# Fitting an antibody to a threonylcarbamoyl-AMP synthase domain

The surface covered by this antibody Fv consists mostly of loops, with a short stretch of helix, and it mixes charged, polar and nonpolar side chains. It belongs to a threonylcarbamoyl-AMP synthase C-terminal domain-containing protein from Alphaproteobacteria. None of these antibodies has been made or assayed, so every structure and binding outcome is a prediction.

Target sequence: MRLNVTTPRPDEVLLGFGEMRCTENLSPTGDLTEAAARLFDLLHRLDATGQPIAVAPVPGTGLGQAINDRLRRAAAPRP

Starting antibody: VH: EVQLVQSGAEVKKPGSSVKVSCKASGGTFSKYYISWVRQAPGQGLEWMGAILPRDDLINYAQKFQGRVTITADESTSTAYMELSSLRSEDTAVYYCARLYNGYNSPGYWGQGTLVTVSS VL: NFMLTQPHSVSESPGKTVTISCTRSSGDIITSYVQWYQQRPGSAPTTVIYEDDKRASGVPDRFSGSIDSSSNSASLTISGLKTEDEADYYCQSLDPFTFKKIFGGGTKLTVL

This is the structural model for those sequences.
Amino acid sequence: MRLNVTTPRPDEVLLGFGEMRCTENLSPTGDLTEAAARLFDLLHRLDATGQPIAVAPVPGTGLGQAINDRLRRAAAPRP
Amino acid sequence: EVQLVQSGAEVKKPGSSVKVSCKASGGTFSKYYISWVRQAPGQGLEWMGAILPRDDLINYAQKFQGRVTITADESTSTAYMELSSLRSEDTAVYYCARLYNGYNSPGYWGQGTLVTVSS
Amino acid sequence: NFMLTQPHSVSESPGKTVTISCTRSSGDIITSYVQWYQQRPGSAPTTVIYEDDKRASGVPDRFSGSIDSSSNSASLTISGLKTEDEADYYCQSLDPFTFKKIFGGGTKLTVL
């Protein structure tokens, strides 16, 4: 899973944030409260496609810190 | 059906501050950005910043960082923009707008507030 | 940040067609949706196009929006020009890294 992506690769599905073209959007309005509430469901839906996931930039302030922490953990390689 | 109604025109002296209000009606206030956009006479639209009331997320255009303060009051569905250290070049019409919000909805604009800065 | 560049002015006769361009300086135009606003003299702006090509309610179907990836630009096309179309037109998009709204410089349309 690639983070901080605005232009996904042809085989990637994009988890967006804000007013951008994407496959699923954490919050079309850029609302961190909405994004936090929807993160788990949207990652699950995108994972079900079997395609690699790219994730748009999310602000690092407020709830964005927690969202980005979860995204980094989800993107980390496993031994 | 969203309506944005702004406070009335103001005349200010250089070095003073102005605070413009923007009351929203006909829809949900707290989860949508309210932008402030100004237009000097004969000039284009200039985005100043925006607030998302529910998250208290505030973004300022770099040009206005340090002089502009954008706030919101959810209980009255009202956003505010305060511009300090006014100069003659701050003479403009100031708009609040709920610009495109990403939910297949067009943006909505307030009627504008003329702020005149003169000695 | 990127810039959105529009021609300063365009003019055309009633009944003809005009196209107003909006070119993005860096990054891909398709990254973020493009909106178009109309502003008549002495009035607040109103939305005519949102999400690249969708007309706002009450906007005639002679207004259309499009995206051209090869020129990295958006376009507003107005066919069957009427004198009431004389206005300033602004494109607008979002910078997804800074979350700031970016406006084009505006285009004055004169209908002669």
């Amino acid at each position: 899973m690639r983070l901080n992506v605005t232009t996904p690769r042809p085989d990637e599905v994009l988890l967006g944030f804000g007013e951008m073209r994407c496959t699923e959007n954490l919050s079309p309005t850029g609302d961190l409260t909405e994004a936090a509430a929807r993160l788990f469901d949207l990652l699950h839906r995108l994972d079900a496609t079997g395609q690699p996931i790219a994730v748009a930039p999310v602000p690092g302030t407020g709830l964005g810190q927690a969202i980005n922490d979860r995204l980094r953990r989800a993107a980390a390689p496993r031994p | 059906e969203v309506q944005l109604v702004q406070s009335g025109a103001e005349v200010k002296k250089p070095g003073s501050s102005v605070k413009v209000s923007c009351k929203a009606s006909g829809g949900t206030f707290s989860k949508y950005y309210i932008s402030w956009v100004r237009q000097a006479p004969g000039q284009g639209l200039e985005w100043m910043g925006a607030i998302l009331p529910r998250d208290d997320l505030i973004n300022y255009a770099q040009k206005f960082q340090g002089r502009v303060t954008i706030t919101a009051d959810e209980s009255t569905s009202t956003a505010y923009m305060e511009l300090s250290s006014l100069r003659s070049e701050d003479t403009a019409v100031y708009y609040c707008a709920r610009l495109y919000n990403g939910y297949n909805s067009p943006g909505y604009w307030g009627q504008g507030t003329l702020v005149t800065v003169s000695s | 940040n990127f810039m959105l560049t529009q021609p300063h002015s365009v003019s055309e006769s009633p009944g003809k067609t005009v196209t107003i361009s909006c070119t993005r300086s860096s990054g891909d135009i398709i990254t973020s949706y493009v909106q178009w606003y109309q502003q008549r003299p002495g009035s607040a702006p109103t939305t005519v196009i949102y999400e690249d090509d969708k007309r706002a309610s009450g906007v005639p179907d002679r207004f259309s929006g499009s995206i051209d990836s090869s020129s990295n630009s958006a376009s507003l096309t107005i066919s069957g020009l009427k004198t009431e179309d004389e206005a300033d037109y602004y494109c607008q998009s979002l910078d997804p890294f800074t979350f700031k709204k970016i406006f084009g410089g505006g285009t004055k349309l004169t209908v002669l």

Numbering runs sequentially along each chain and follows no antibody scheme. Antibody residues are marked heavy or light. Each candidate is built on the incumbent, the best design so far, and compared with it.

## 1. Light F99M

Q: What happens when light F99, in CDR-L3, becomes methionine?

A: Computed binding goes down, and the starting design stays. The phenylalanine rests on a nonpolar patch formed by target F17, P57, V58 and P59. A flexible methionine may cover it less well, but the new pose is too uncertain to tell.

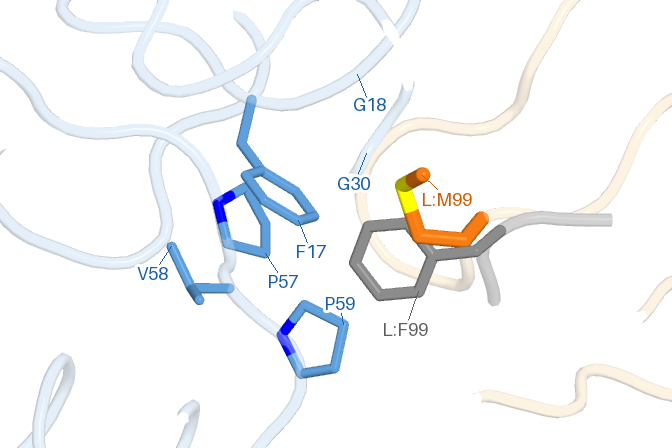
Light F99M, with the old side chain gray, the new one orange, and target residues including F17, P57, V58 and P59 blue. Dashes in these pictures mark polar contacts in a single prediction; the description keeps to bonds found in a majority of the models.

## 2. Light Y33F

Q: How does light Y33F, which removes a hydroxyl from CDR-L1, fare?

A: It is predicted to strengthen binding greatly and becomes the incumbent. Tyrosine lies against target M20 and R21. Phenylalanine keeps both contacts, adds one with target E19, and forms a backbone-to-backbone hydrogen bond with that residue. Losing the hydroxyl probably lets the ring and its backbone settle closer to the target loop.

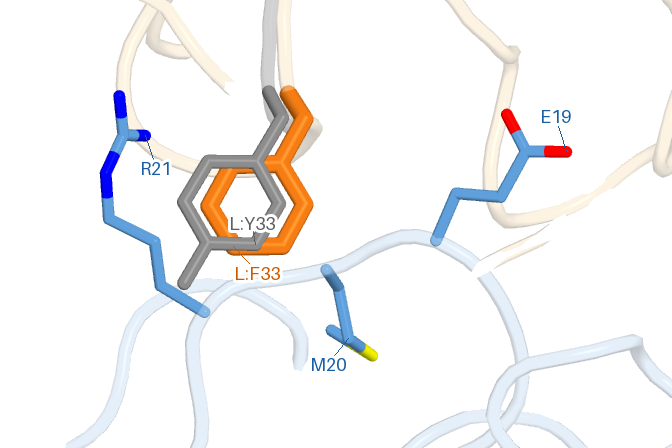
Light Y33F beside target E19, M20 and R21.

## 3. Light F99I

Q: What does a branched side chain do in CDR-L3, as light F99I?

A: The calculation strongly disfavors it. The ring's contacts with target F17 and P57 through P59 give way to a pose that cannot be trusted. Since methionine and isoleucine both lose, this patch seems to need a broad aromatic face as well as nonpolar character.

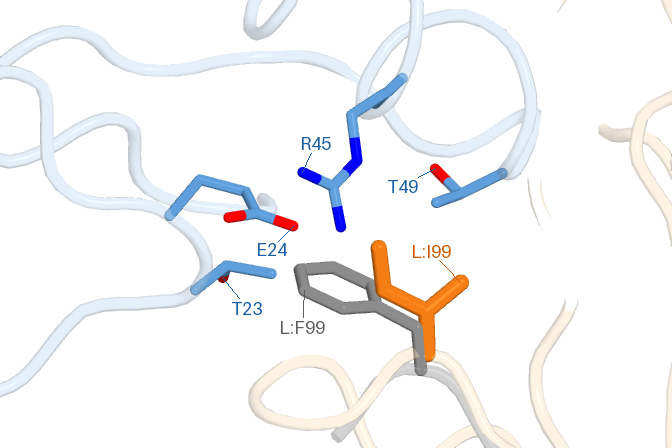
Light F99I, with the old binder overlaid on the new pose, and target T23, E24, R45 and T49.

## 4. Heavy L57D + heavy Y100K

Q: What follows from adding charges with heavy L57D + heavy Y100K, in CDR-H2 and CDR-H3?

A: This candidate is far less likely to bind, by the model. In the incumbent, heavy L57 touches target L32 and heavy Y100 lies against target E19. Neither replacement can be placed reliably. Aspartate is plausibly a poor partner for leucine, though either substitution could be responsible.

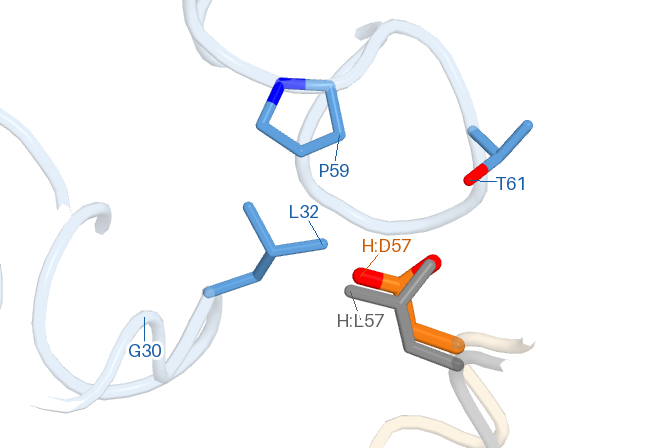
Heavy L57D with target G30, L32, P59 and T61.

## 5. Heavy D55E + heavy Y103F

Q: How do heavy D55E + heavy Y103F, in the same two loops, affect binding?

A: Computed binding drops sharply, leaving no dependable pose. Heavy D55 normally hydrogen-bonds to target T33 and the backbone of target L32, while heavy Y103 covers target P28 and T29 and hydrogen-bonds to target E34. A longer acid and a missing hydroxyl could each upset these bonds, but their effects cannot be separated.

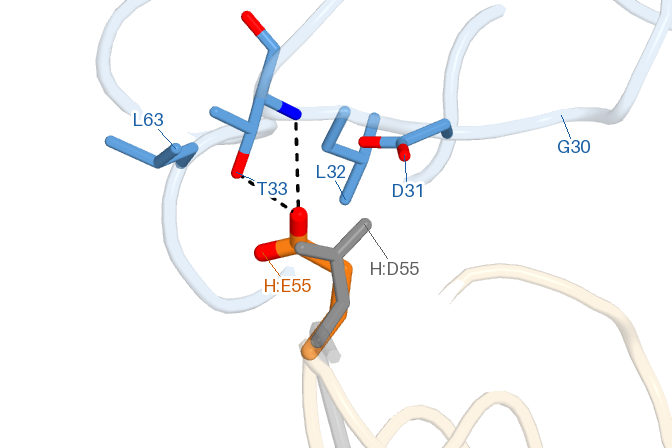
Heavy D55E near target D31, L32 and T33.

## 6. Heavy Y103F + light K101T

Q: What if heavy Y103F is paired instead with light K101T, in CDR-L3?

A: The pair is predicted to weaken binding greatly. Heavy F103 keeps target P28 but loses T29 and E34, and light T101 gives up lysine's salt bridge to target E19. Elsewhere, heavy N101 loses its backbone bond to target T29, and light F99 leaves target P57 and V58. Both substitutions remove a polar interaction, so neither can take the blame alone.

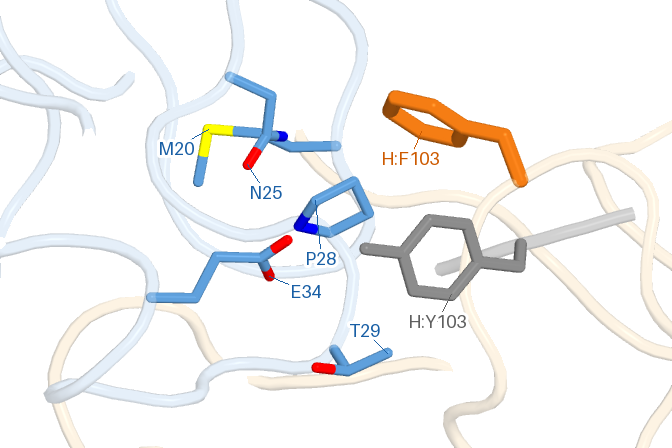
Heavy Y103F with target N25, P28, T29 and E34.

## 7. Heavy K31T + heavy L57I

Q: How does the model judge heavy K31T + heavy L57I, in CDR-H1 and CDR-H2?

A: It finds the candidate less likely to bind. Heavy position 31 only grazes target T29 and D31 with either residue, and isoleucine meets target L32 as leucine does. The contacts do not explain the loss.

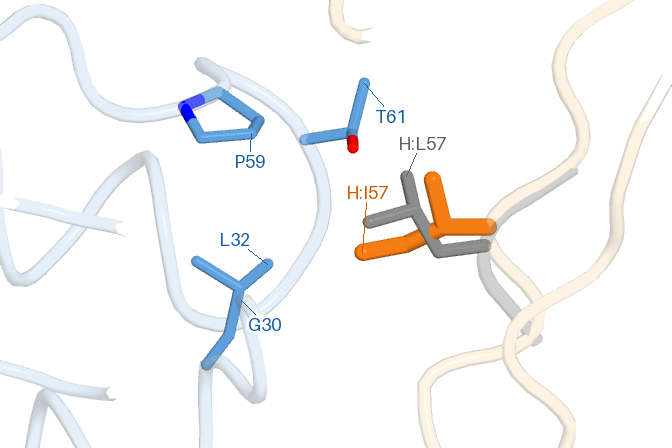
Heavy L57I alongside target G30, L32, P59 and T61.

## 8. Heavy D55L

Q: What comes of trading an acid for a nonpolar side chain in CDR-H2, with heavy D55L?

A: Computed binding falls steeply. Leucine removes a negative charge close to target D31, but it also forfeits the hydrogen bonds to target L32 and T33 and merely leans on T33. Heavy R54 loses target T33, and light F99 shifts from target P57 and V58 toward G18 and G30. The aspartate's bonds apparently outweigh the repulsion.

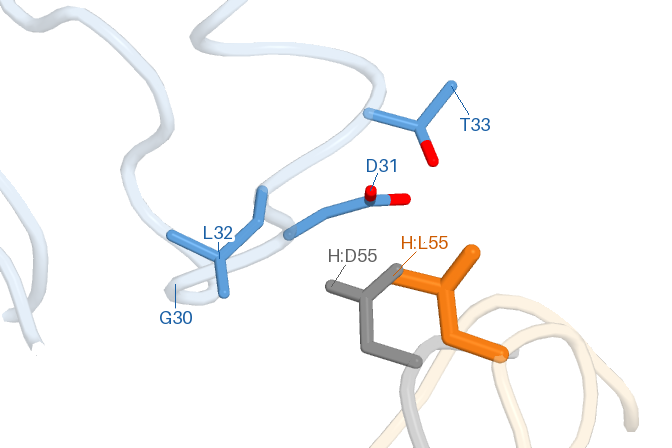
Heavy D55L with target G30 through T33.

## 9. Light S32P

Q: What is the effect of a proline in CDR-L1, light S32P?

A: The calculation favors it, and it is carried forward. Both residues only skim target E19 and M20, so the effect is probably indirect, with proline restricting the loop's shape. Light T31 trades packing against target T6 for a hydrogen bond to its backbone, and also reaches target M20. Light D28 exchanges its hydrogen bond to target T7 for packing, while heavy R54 loses target T33.

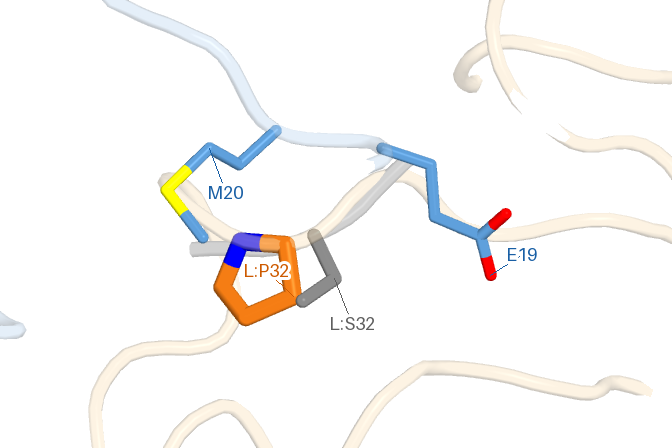
Light S32P next to target E19 and M20.

## 10. Light D28S

Q: Does removing a CDR-L1 charge through light D28S change anything?

A: Predicted binding is about level, so the incumbent stays. The shorter serine scarcely reaches target T7, where aspartate rests, and heavy R54 regains target T33. The aspartate's contact seems to contribute little.

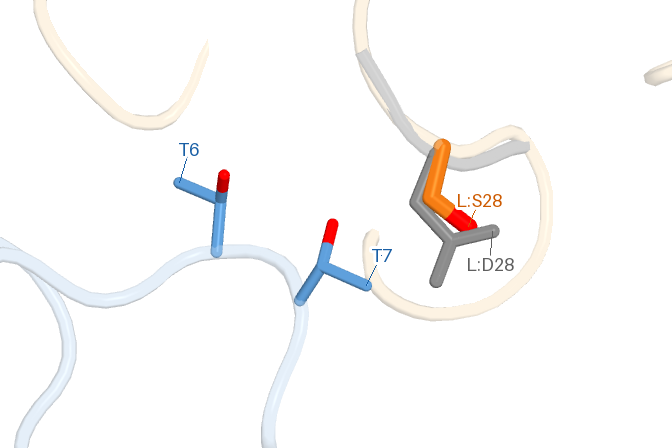
Light D28S beside target T6 and T7.

## 11. Heavy G102L + light D52W

Q: How do the bulkier heavy G102L + light D52W, in CDR-H3 and CDR-L2, perform?

A: Together they are predicted to weaken binding. Glycine only brushes target E19 and P28, whereas leucine presses on P28 and T29. However, heavy N101 loses target T29 and heavy Y103 loses target P28. Tryptophan touches target R21 but cannot reproduce aspartate's salt bridge to it. The added bulk may displace more useful contacts than it creates.

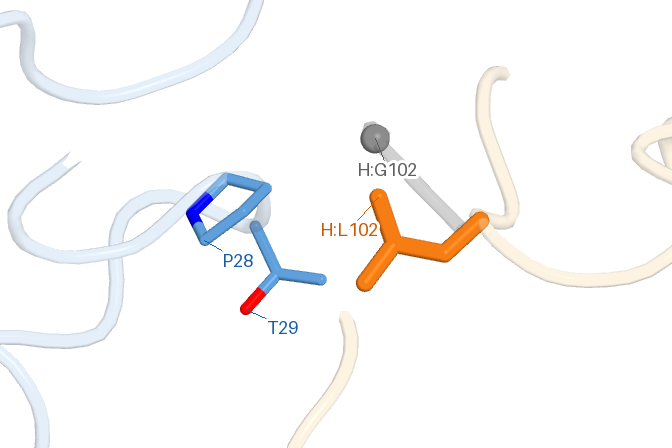
Heavy G102L with target P28 and T29.

## 12. Light F97R

Q: What happens when light F97R puts a positive charge in CDR-L3?

A: Computed binding hardly moves, and the substitution is not kept. Arginine retains the ring's contact with target T6 but loses target P57. Heavy R54 and D55 gain packing along target D31 through T33, while light T31 loses its bond to target T6. These changes may offset one another.

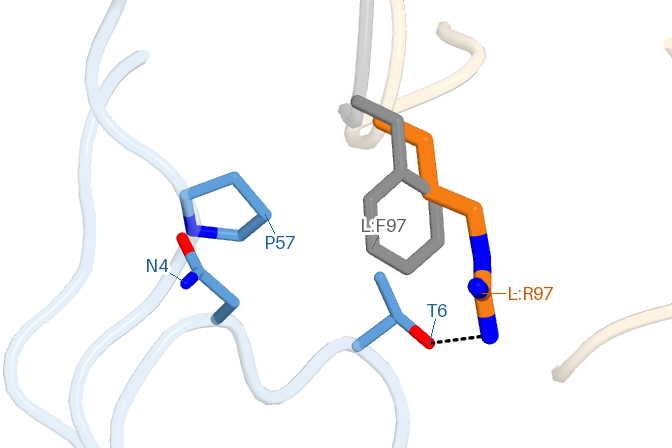
Light F97R near target N4, T6 and P57.

## 13. Heavy L52I + heavy P53A

Q: What results from the neighboring CDR-H2 substitutions heavy L52I + heavy P53A?

A: Computed binding goes up, making this the incumbent. Leucine sits against target D31 and isoleucine against target G30, while heavy position 53 makes no lasting contact either way. Heavy R54 and D55 gain packing on target D31 through T33, although heavy Y33 loses target G30 and heavy N101 loses its bond and packing with target T29. The loop may be seated better, but neither substitution can be credited alone.

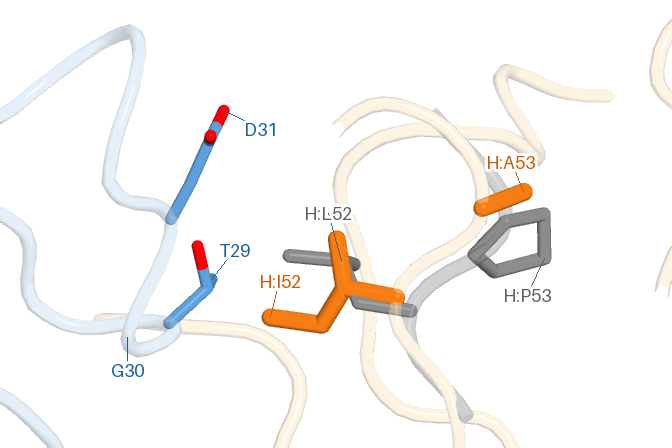
Heavy L52I + heavy P53A with target T29, G30 and D31.

## 14. Light T31V

Q: How does replacing a CDR-L1 hydroxyl with a methyl, light T31V, turn out?

A: The calculation shows no clear preference, so threonine remains. Valine loses the hydrogen bond and packing with target T6 but keeps target M20 and the backbone bond to target R21. The retained contacts, which need no hydroxyl, may matter more.

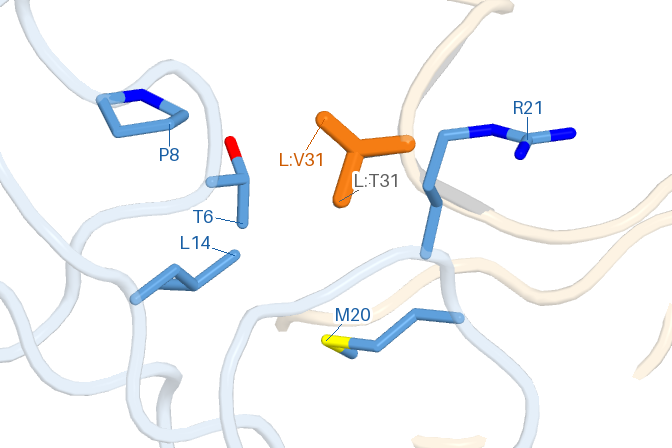
Light T31V among target T6, P8, L14, M20 and R21.

## 15. Light L94S

Q: What does a smaller, polar residue do in CDR-L3, as light L94S?

A: The candidate is about as likely to bind, by the model, and is not adopted. Both side chains touch target E19, which suggests that leucine's bulk is unnecessary here.

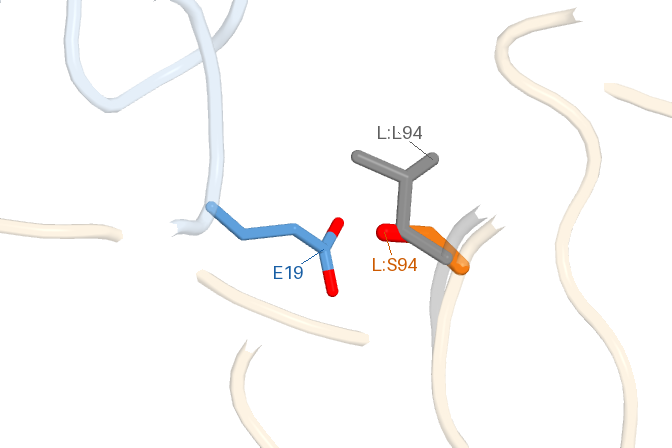
Light L94S beside target E19.

## 16. Heavy N101D

Q: What follows when heavy N101D turns a CDR-H3 amide into an acid?

A: Predicted binding is essentially unchanged, and the incumbent stands. Both residues make only glancing contact with target T29, so the new charge probably has little to act on.

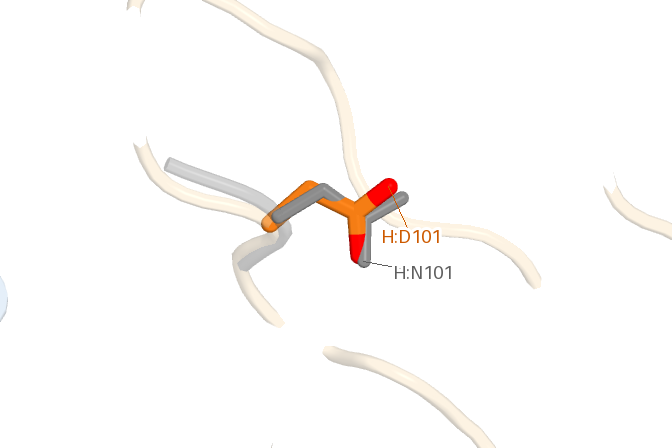
Heavy N101D, with no target residue near enough to draw.

## What this target wants from a binder

The best design is candidate 13, which carries light Y33F + light S32P + heavy L52I + heavy P53A. The calculation strongly favors it over the start and models its interface with confidence.

Final antibody: VH: EVQLVQSGAEVKKPGSSVKVSCKASGGTFSKYYISWVRQAPGQGLEWMGAIIARDDLINYAQKFQGRVTITADESTSTAYMELSSLRSEDTAVYYCARLYNGYNSPGYWGQGTLVTVSS VL: NFMLTQPHSVSESPGKTVTISCTRSSGDIITPFVQWYQQRPGSAPTTVIYEDDKRASGVPDRFSGSIDSSSNSASLTISGLKTEDEADYYCQSLDPFTFKKIFGGGTKLTVL

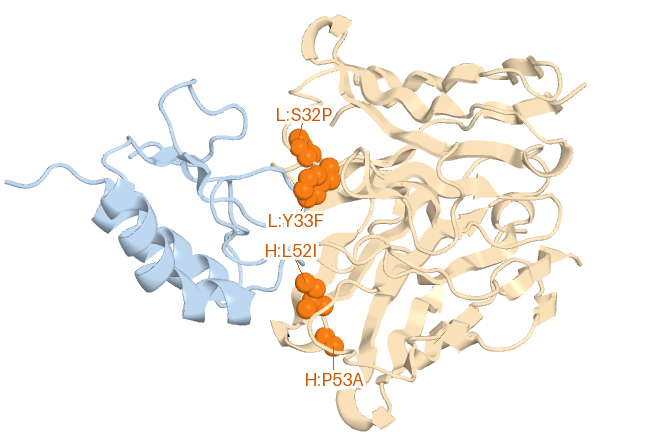
The final complex, with the target pale blue, the binder pale orange, and side chains that differ from the start as orange spheres.

The predictions favor phenylalanine at two sites: light 33, against target E19 through R21, and light 99, over target F17 and P57 through P59. They also favor a hydrogen-bonding aspartate at heavy 55, facing target L32 and T33, despite the like charge nearby. Proline at light 32 and the heavy I52 and A53 pair appear to help by shaping their loops.

Evidence from paired substitutions is less specific, but it supports keeping heavy L57, Y100 and Y103, a small heavy G102, and the salt bridges from light K101 to target E19 and from light D52 to target R21. Light 28, 31, 94 and 97 and heavy 101 each tolerate the one alternative tried.

By the model, the things to avoid are methionine or isoleucine at light 99, leucine at heavy 55, and combinations that give up a salt bridge, even when they add packing.